Engineer: How does a binder cover exposed leucines and aromatic rings when charged side chains lie among them? That is the problem at this site on a bacterial DinB-like domain-containing protein.

The target is: MTKKHLDVKPAKGTDPQLGMLTAMLEDGTREWREELGEVPDDAVVWQPFPNGHSIGAILLHIADVEVHWIETVAAGKPRSPEELKLFLSDETDQEAVQWPKPPARPLLYYFELHNGVRQRTLKTLKQFNNPEQISARQRRDGSSWEFTLRWILHHVITHEAYHGGQAVLLSLEYSRRKST

The starting 70-residue minibinder is: MTPREAELLRQIREAGDAMQEQREKVHEMILGPGPGDIDEEELDSELAELSRMMKRVKRLARAYEEEAER

The two are predicted to dock like this:
């Protein structure tokens, strides 16, 4: 009889709420990646609909959004134009379903790209100790919105989970179509 | 803990440290200064090496689990 113990333990060395959210971020990534499983190289860049999602483009977008909210909105670090190109940031328009064709690379490349962003996230979060810290952002309509650091982490967590589910669905659909 | 369990844990730590070092190298190639200047052949080689290291750590972890269940 095999016993598996799952827990979400607050990361130490910071505020308990930030530590819990950090642990939730890490476990959320583990969960959908484990569900995704192995993905053949051609499935990583497969776009079943013109200009639609692919697993590779989803992982670029997950990484891009994580950098935006953590490094830029929360920590005030401006975006690198070279990184925006790497993430295909300007070529992604979710409202119009305009997703770019990602580089033809294996899943490991995309995982390590995101793992590298995650290491920067973890380092950035260590400089904070106040989950109620306010960041401001001006919306397209000219209104000003304020976000707590706690909300920013929550948003990054749920955004990744949402797109992780899309990646899993694409992998399943690829397998279904290939076998028929 | 048996001597074999202890040796497997030592090997896991060594392999894990080597894997982490390789992972950091790959991250610097992808996200470091000048990300638009990636040497494709070098990246492919370093990703393949990382993949081999990940598989080794997985094999060692499985061997430890089997030994611990004896």
């Amino acid at each position: 009889m095999t016993k598996k113990h799952l827990d979400v333990k607050p990361a130490k060395g910071t505020d308990p709420q930030l530590g819990m959210l950090t642990a939730m971020l890490e476990d959320g990534t583990r969960e959908w990646r484990e569900e995704l499983g192995e993905v053949p190289d051609d499935a990583v860049v497969w776009q079943p609909f013109p200009n639609g999602h692919s697993i590779g483009a989803i992982l670029l977008h997950i990484a891009d959004v994580e950098v935006h909210w953590i490094e830029t909105v929360a920590a005030g670090k401006p975006r690198s134009p070279e990184e925006l190109k790497l993430f295909l940031s300007d070529e992604t328009d979710q409202e119009a379903v305009q997703w770019p064709k990602p580089p033809a690379r294996p899943l490991l490349y995309y995982f390590e790209l995101h793992n590298g962003v995650r290491q920067r996230t973890l380092k950035t979060l260590k400089q904070f100790n106040n989950p109620e810290q306010i960041s401001a952002r001006q919306r397209r309509d000219g209104s000003s919105w304020e976000f707590t650091l706690r909300w920013i982490l929550h948003h990054v967590i749920t955004h990744e989970a949402y797109h992780g589910g899309q990646a899993v669905l694409l992998s399943l659909e690829y397998s279904r179509r290939k076998s028929t | 803990m048996t001597p074999r369990e202890a040796e497997l844990l030592r090997q896991i730590r060594e392999a894990g440290d080597a894997m982490q070092e390789q992972r950091e190298k790959v991250h610097e190639m992808i996200l470091g200064p000048g990300p638009g200047d990636i040497d494709e052949e070098e990246l492919d080689s370093e990703l393949a090496e990382l993949s081999r290291m990940m598989k080794r750590v997985k094999r060692l972890a499985r061997a430890y689990e089997e030994e611990a269940e004896r």

Analyst: Two binder helices and their connecting loop face a mostly helical surface, where the target's F87, L108, Y109 and L113 mix with its R105 and E112. Every structure and binding effect here is a computed estimate, presumably reasonable but never measured. Residues are the binder's unless I assign them to the target.

Engineer: Is R23E/I30M/L43Q/L47K a good or bad idea for binding?

Analyst: Bad; predicted binding drops sharply. R23 pairs with target E112, which glutamate would probably repel. I30, L43 and L47 surround target Y109, and two of them turn polar. The mutant cannot be placed reliably, so these reasons are inferences.

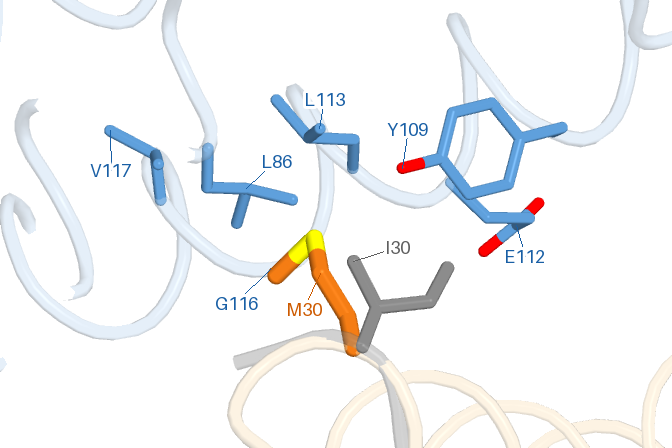
I30M overlaid on the baseline pose near target Y109 and L113, with the old side chain gray, the new orange and target residues blue. Throughout, dashed lines are the polar contacts of just the one model drawn; a bond that most other predictions lack is treated as absent in the text.

Engineer: Is E40R/L47M/L50Y/S51F predicted to be the better binder?

Analyst: No, far worse, with no trustworthy bound arrangement. E40 forms a salt bridge with target R105, so arginine would bring like charges together. The new rings may also crowd the area around target L108 and E112.

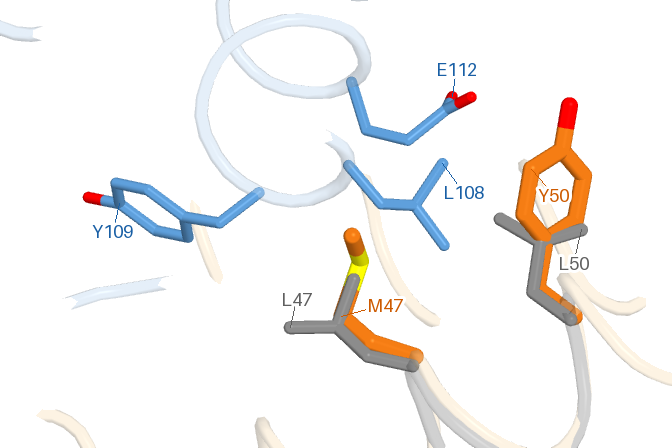
L50Y and L47M overlaid on the baseline pose beside target L108, Y109 and E112.

Engineer: Does V26A/E40D/L47M/L50D gain or lose affinity?

Analyst: It is predicted to lose a great deal, and its position is uncertain. V26 and L50 rest against target E112. Shrinking one and making the other acidic plausibly trades packing for repulsion.

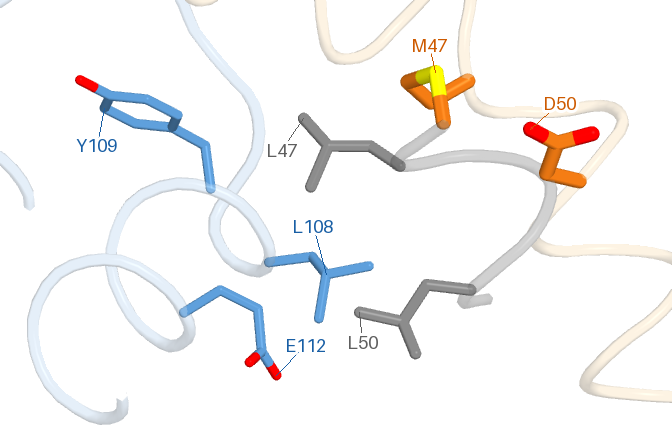
L47M and L50D superimposed on the baseline pose near target L108, Y109 and E112.

Engineer: Give me a call on V26I/H27F/I30P/A68V: keep, cut or indifferent?

Analyst: Cut; modelled binding is much worse, without a dependable pose. H27 hydrogen-bonds to target E112 and Q119, which a phenylalanine side chain cannot do. Proline may also distort the first helix where I30 meets target Y109 and L113.

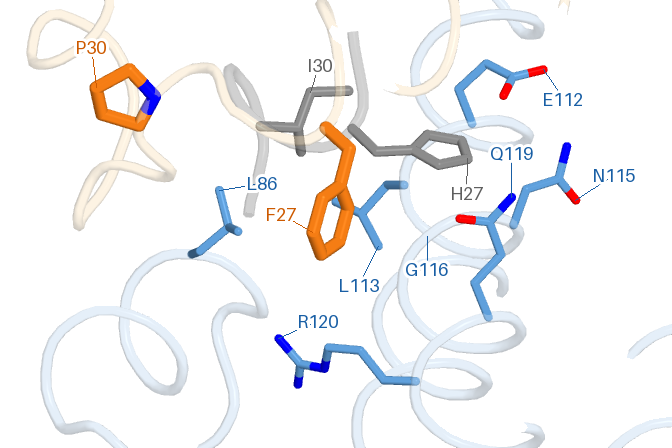
H27F and I30P overlaid on the baseline pose near target E112, L113 and Q119.

Engineer: Is E40Q/L47F/L50M/S51K harmful or helpful to the complex?

Analyst: Very harmful, by prediction. Glutamine removes the charge that pairs with target R105, while two leucines lying against target L108, Y109 and E112 are replaced. Either could matter, but the new contacts are too uncertain to read.

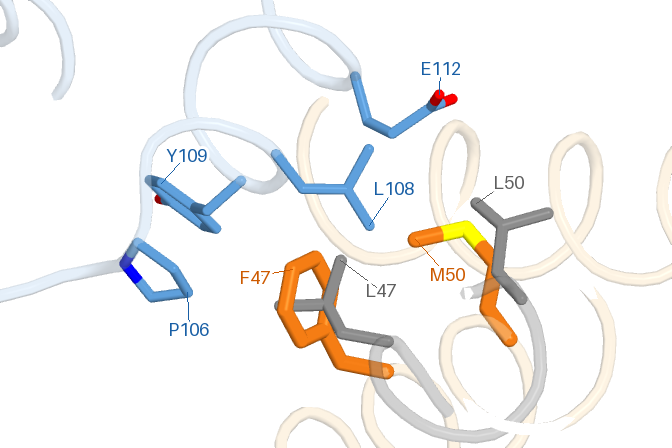
L47F and L50M beside target P106, L108, Y109 and E112.

Engineer: How would V26A/L31N/L43V/L50F change the interaction?

Analyst: Predicted binding stays about level, so the baseline stands. N31 exchanges leucine's packing on target F87, G116 and V117 for a hydrogen bond to the target's E112 backbone. V43 still meets target Y109, F50 shifts from target E112 to L108, and A26 loses its packing. New contacts from P35 and I38 to target E83 and L86 may offset the losses.

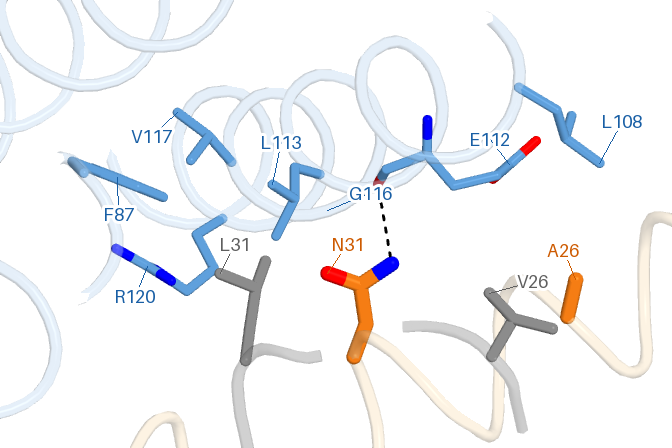
L31N and V26A with target F87, L108, E112 and G116.

Engineer: R23S/H27S/E28G/E40D: good idea or bad?

Analyst: Good; predicted affinity rises, and this becomes the baseline. S23 hydrogen-bonds to target E112 in place of arginine's salt bridge, S27 gives up histidine's hydrogen bonds, and position 28 still has no stable contact. D40 keeps the bridge to target R105, D44 joins it, and P35 reaches target L86. Smaller side chains may let the binder settle better, though no single change can take the credit.

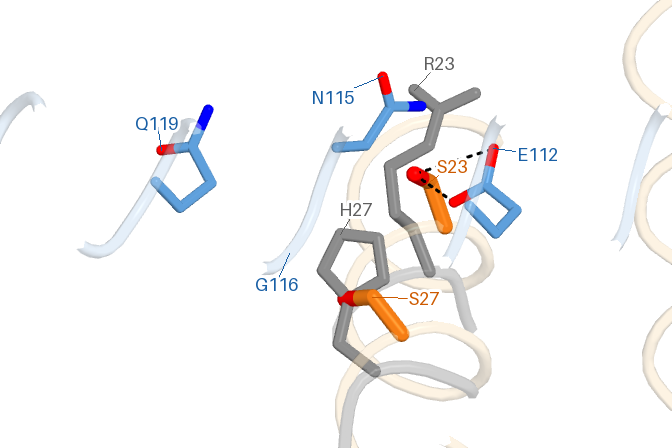
H27S and R23S facing target E112, N115, G116 and Q119.

Engineer: Is I30L/P35K/D44W/L50Y expected to bind better than this baseline?

Analyst: No, it is predicted far worse and finds no convincing placement. Tryptophan cannot keep D44's salt bridge to target R105, and lysine replaces the rigid proline lying on target E82 and L86. Packing around target E112 may suffer too.

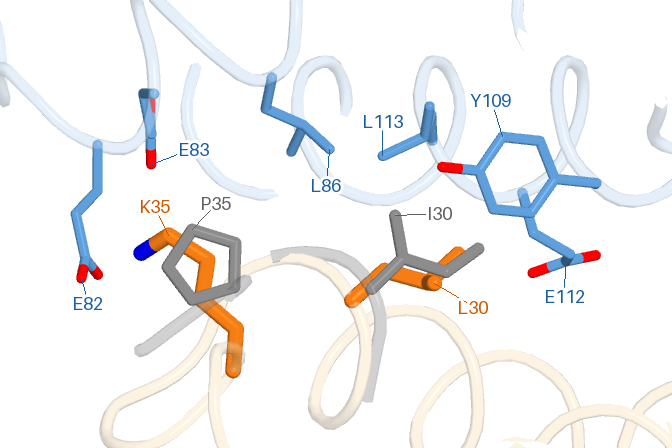
I30L and P35K near target E82, L86, Y109 and L113.

Engineer: Does I30V/L43D/L47K/E65K lose or gain affinity?

Analyst: It loses heavily in the prediction, which leaves its pose unresolved. Both leucines on target Y109 become charged, and I30 shortens beside them. Burying charges against that ring is probably costly.

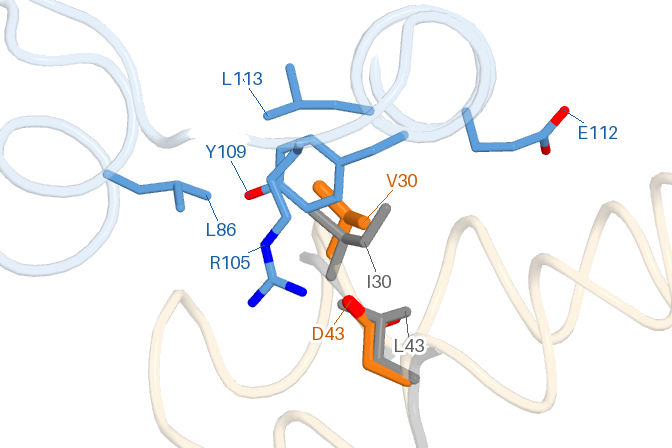
I30V and L43D overlaid on the baseline pose near target R105, Y109 and L113.

Engineer: Keep or cut I30A/L31V/L50T/E65V?

Analyst: Cut; expected binding falls steeply. I30, L31 and L50 together cover target F87, L108, Y109 and L113, and all three shrink. Lost hydrophobic contact is a likely cause, though there is no reliable structure to confirm it.

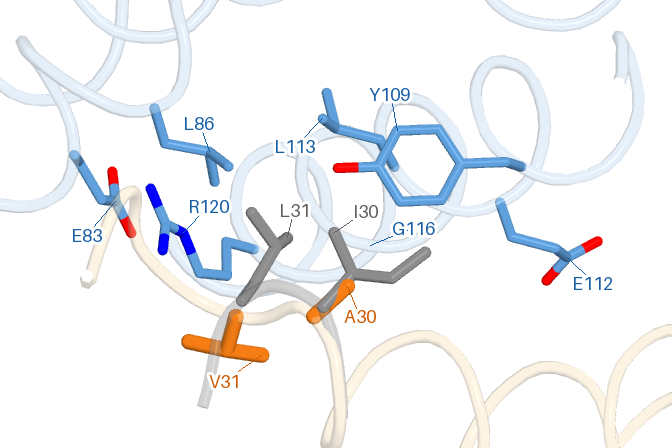
L31V and I30A superimposed on the baseline pose near target Y109, L113 and G116.

Engineer: Does S27T/P35I/D40G/L50Y help or harm the complex?

Analyst: It is predicted to harm it badly. T27 adds packing on target E112 and G116, I35 adds target E83, and Y50 keeps leucine's partners. But G40 forfeits the salt bridge to target R105, and M54 leaves target L108. Those losses may outweigh the extra packing.

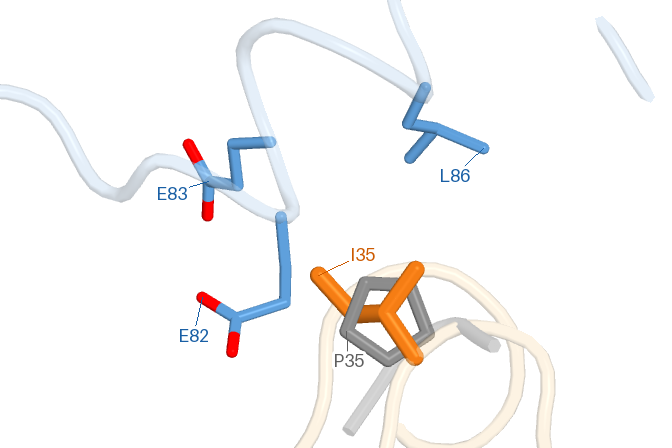
P35I beside target E82, E83 and L86.

Engineer: What would L31V/L50V/S51A/M54L do to the interaction?

Analyst: Weaken it, according to the prediction. V31 keeps target F87 and G116, swaps target V117 for L113, and hydrogen-bonds through its backbone to target R120. However, V50 loses target E112, L54 loses target L108, and P35 slips off target L86. The second helix may need the reach of its longer side chains.

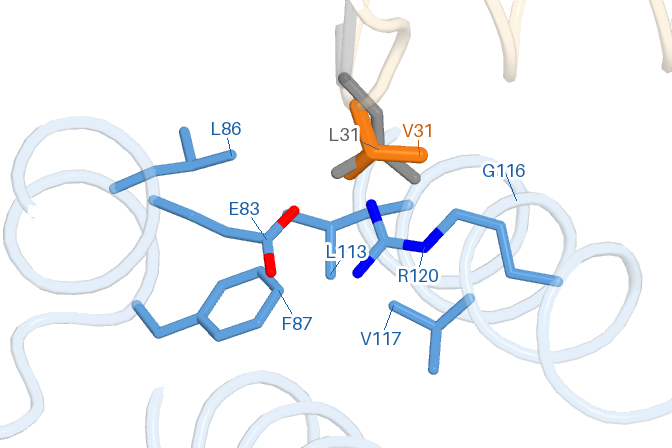
L31V among target F87, L113, G116, V117 and R120.

Engineer: Is M19K/G34A/S45A/L47M a good or bad idea?

Analyst: Good; computed affinity rises, making this the new baseline. M47 retains leucine's contacts with target L108 and Y109 and extends to target P106, while P35 adds target E83. The other three positions make no lasting contact before or after, but could affect the fold. L47M also appears in two much poorer mutants, so any benefit may depend on its company.

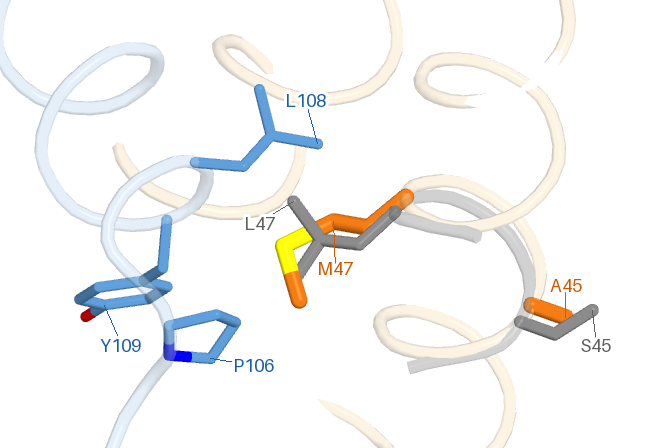
L47M and S45A with target P106, L108 and Y109.

Engineer: Is S23R/S27F/M47L/A68R predicted to be the better binder?

Analyst: No, much worse. R23 restores the salt bridge to target E112, and F27 lies against target E112, N115 and G116. Yet L47 loses target P106, and P35 loses target E83. Bulk on the first helix might disturb the fit, but the contacts hardly explain so large a drop.

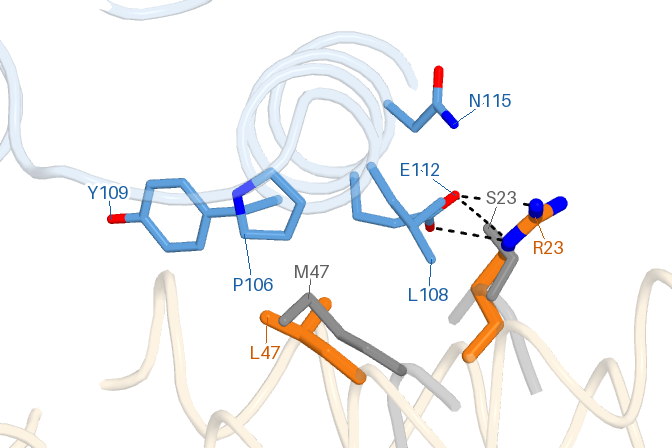
M47L and S23R near target P106, L108, Y109 and E112.

Engineer: Does I30F/K58R/A68K/E69Q gain or lose affinity?

Analyst: The predicted loss is large. F30 meets the same target residues as isoleucine, but L31 comes off target F87, and P35 off target E82 and E83. The ring may displace its neighbours. R58 also fails to keep lysine's salt bridge to target E38.

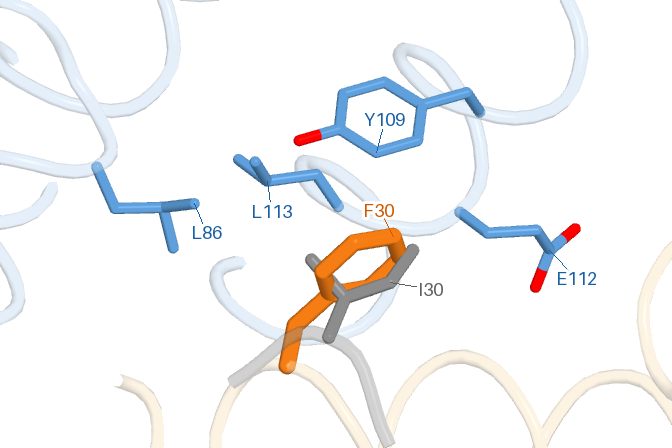
I30F beside target L86, Y109, E112 and L113.

Engineer: What is your call on S23R/S27Q/I30L/A68R?

Analyst: Cut; modelled binding worsens greatly. R23 forms a salt bridge and Q27 a hydrogen bond with target E112, and L30 keeps isoleucine's partners. Meanwhile L31, P35 and M47 lose target F87, E83 and P106, respectively. Extra contact at the centre seems to come at the expense of the edges.

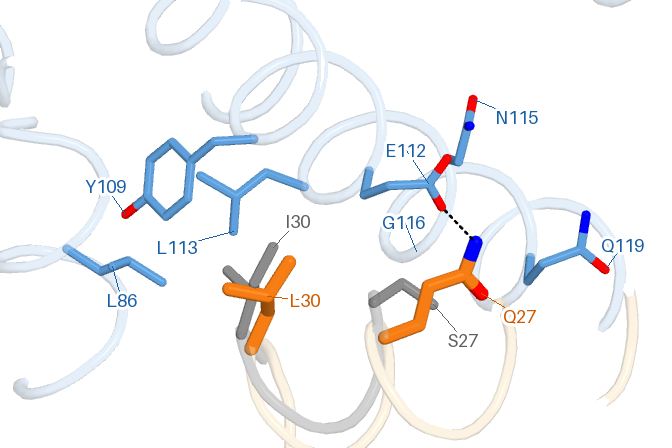
I30L and S27Q near target Y109, E112, N115 and G116.

Engineer: Which design comes out best overall?

Analyst: The predictions favor the one carrying R23S/H27S/E28G/E40D and M19K/G34A/S45A/L47M, whose interface is modelled with confidence.

Its sequence is: MTPREAELLRQIREAGDAKQEQSEKVSGMILGPAPGDIDDEELDAEMAELSRMMKRVKRLARAYEEEAER

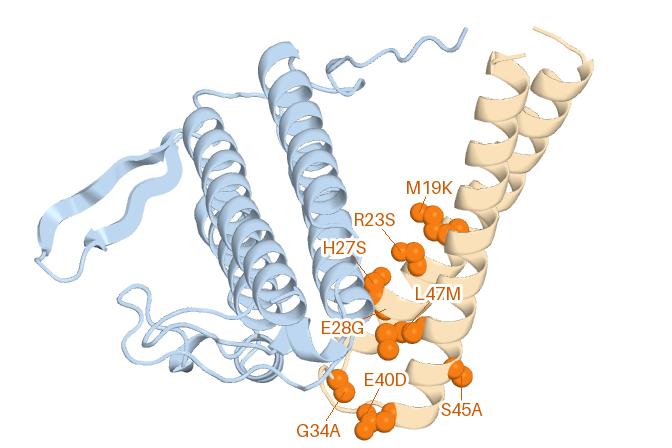
The final complex, with the target pale blue, the binder pale orange and side chains that differ from the start as orange spheres.

Engineer: So what does this target want from a binder?

Analyst: The predictions favor a hydrophobic core: I30, L43 and M47 around target Y109, L31 on target F87, and L50 and M54 on target L108. At the edges they favor P35 against target E82, E83 and L86, an acid at 40 for target R105, and K58 opposite target E38. Near target E112, small serines at 23 and 27 belong to the best designs, although larger residues make more contacts.

They disfavor charges in the core, losing the acid at 40, and shrinking several packing residues together. Every mutant replacing I30 fares far worse, whereas positions 31, 43 and 50 tolerate one combination of substitutions. Because the changes always come in groups, each of these preferences remains an inference.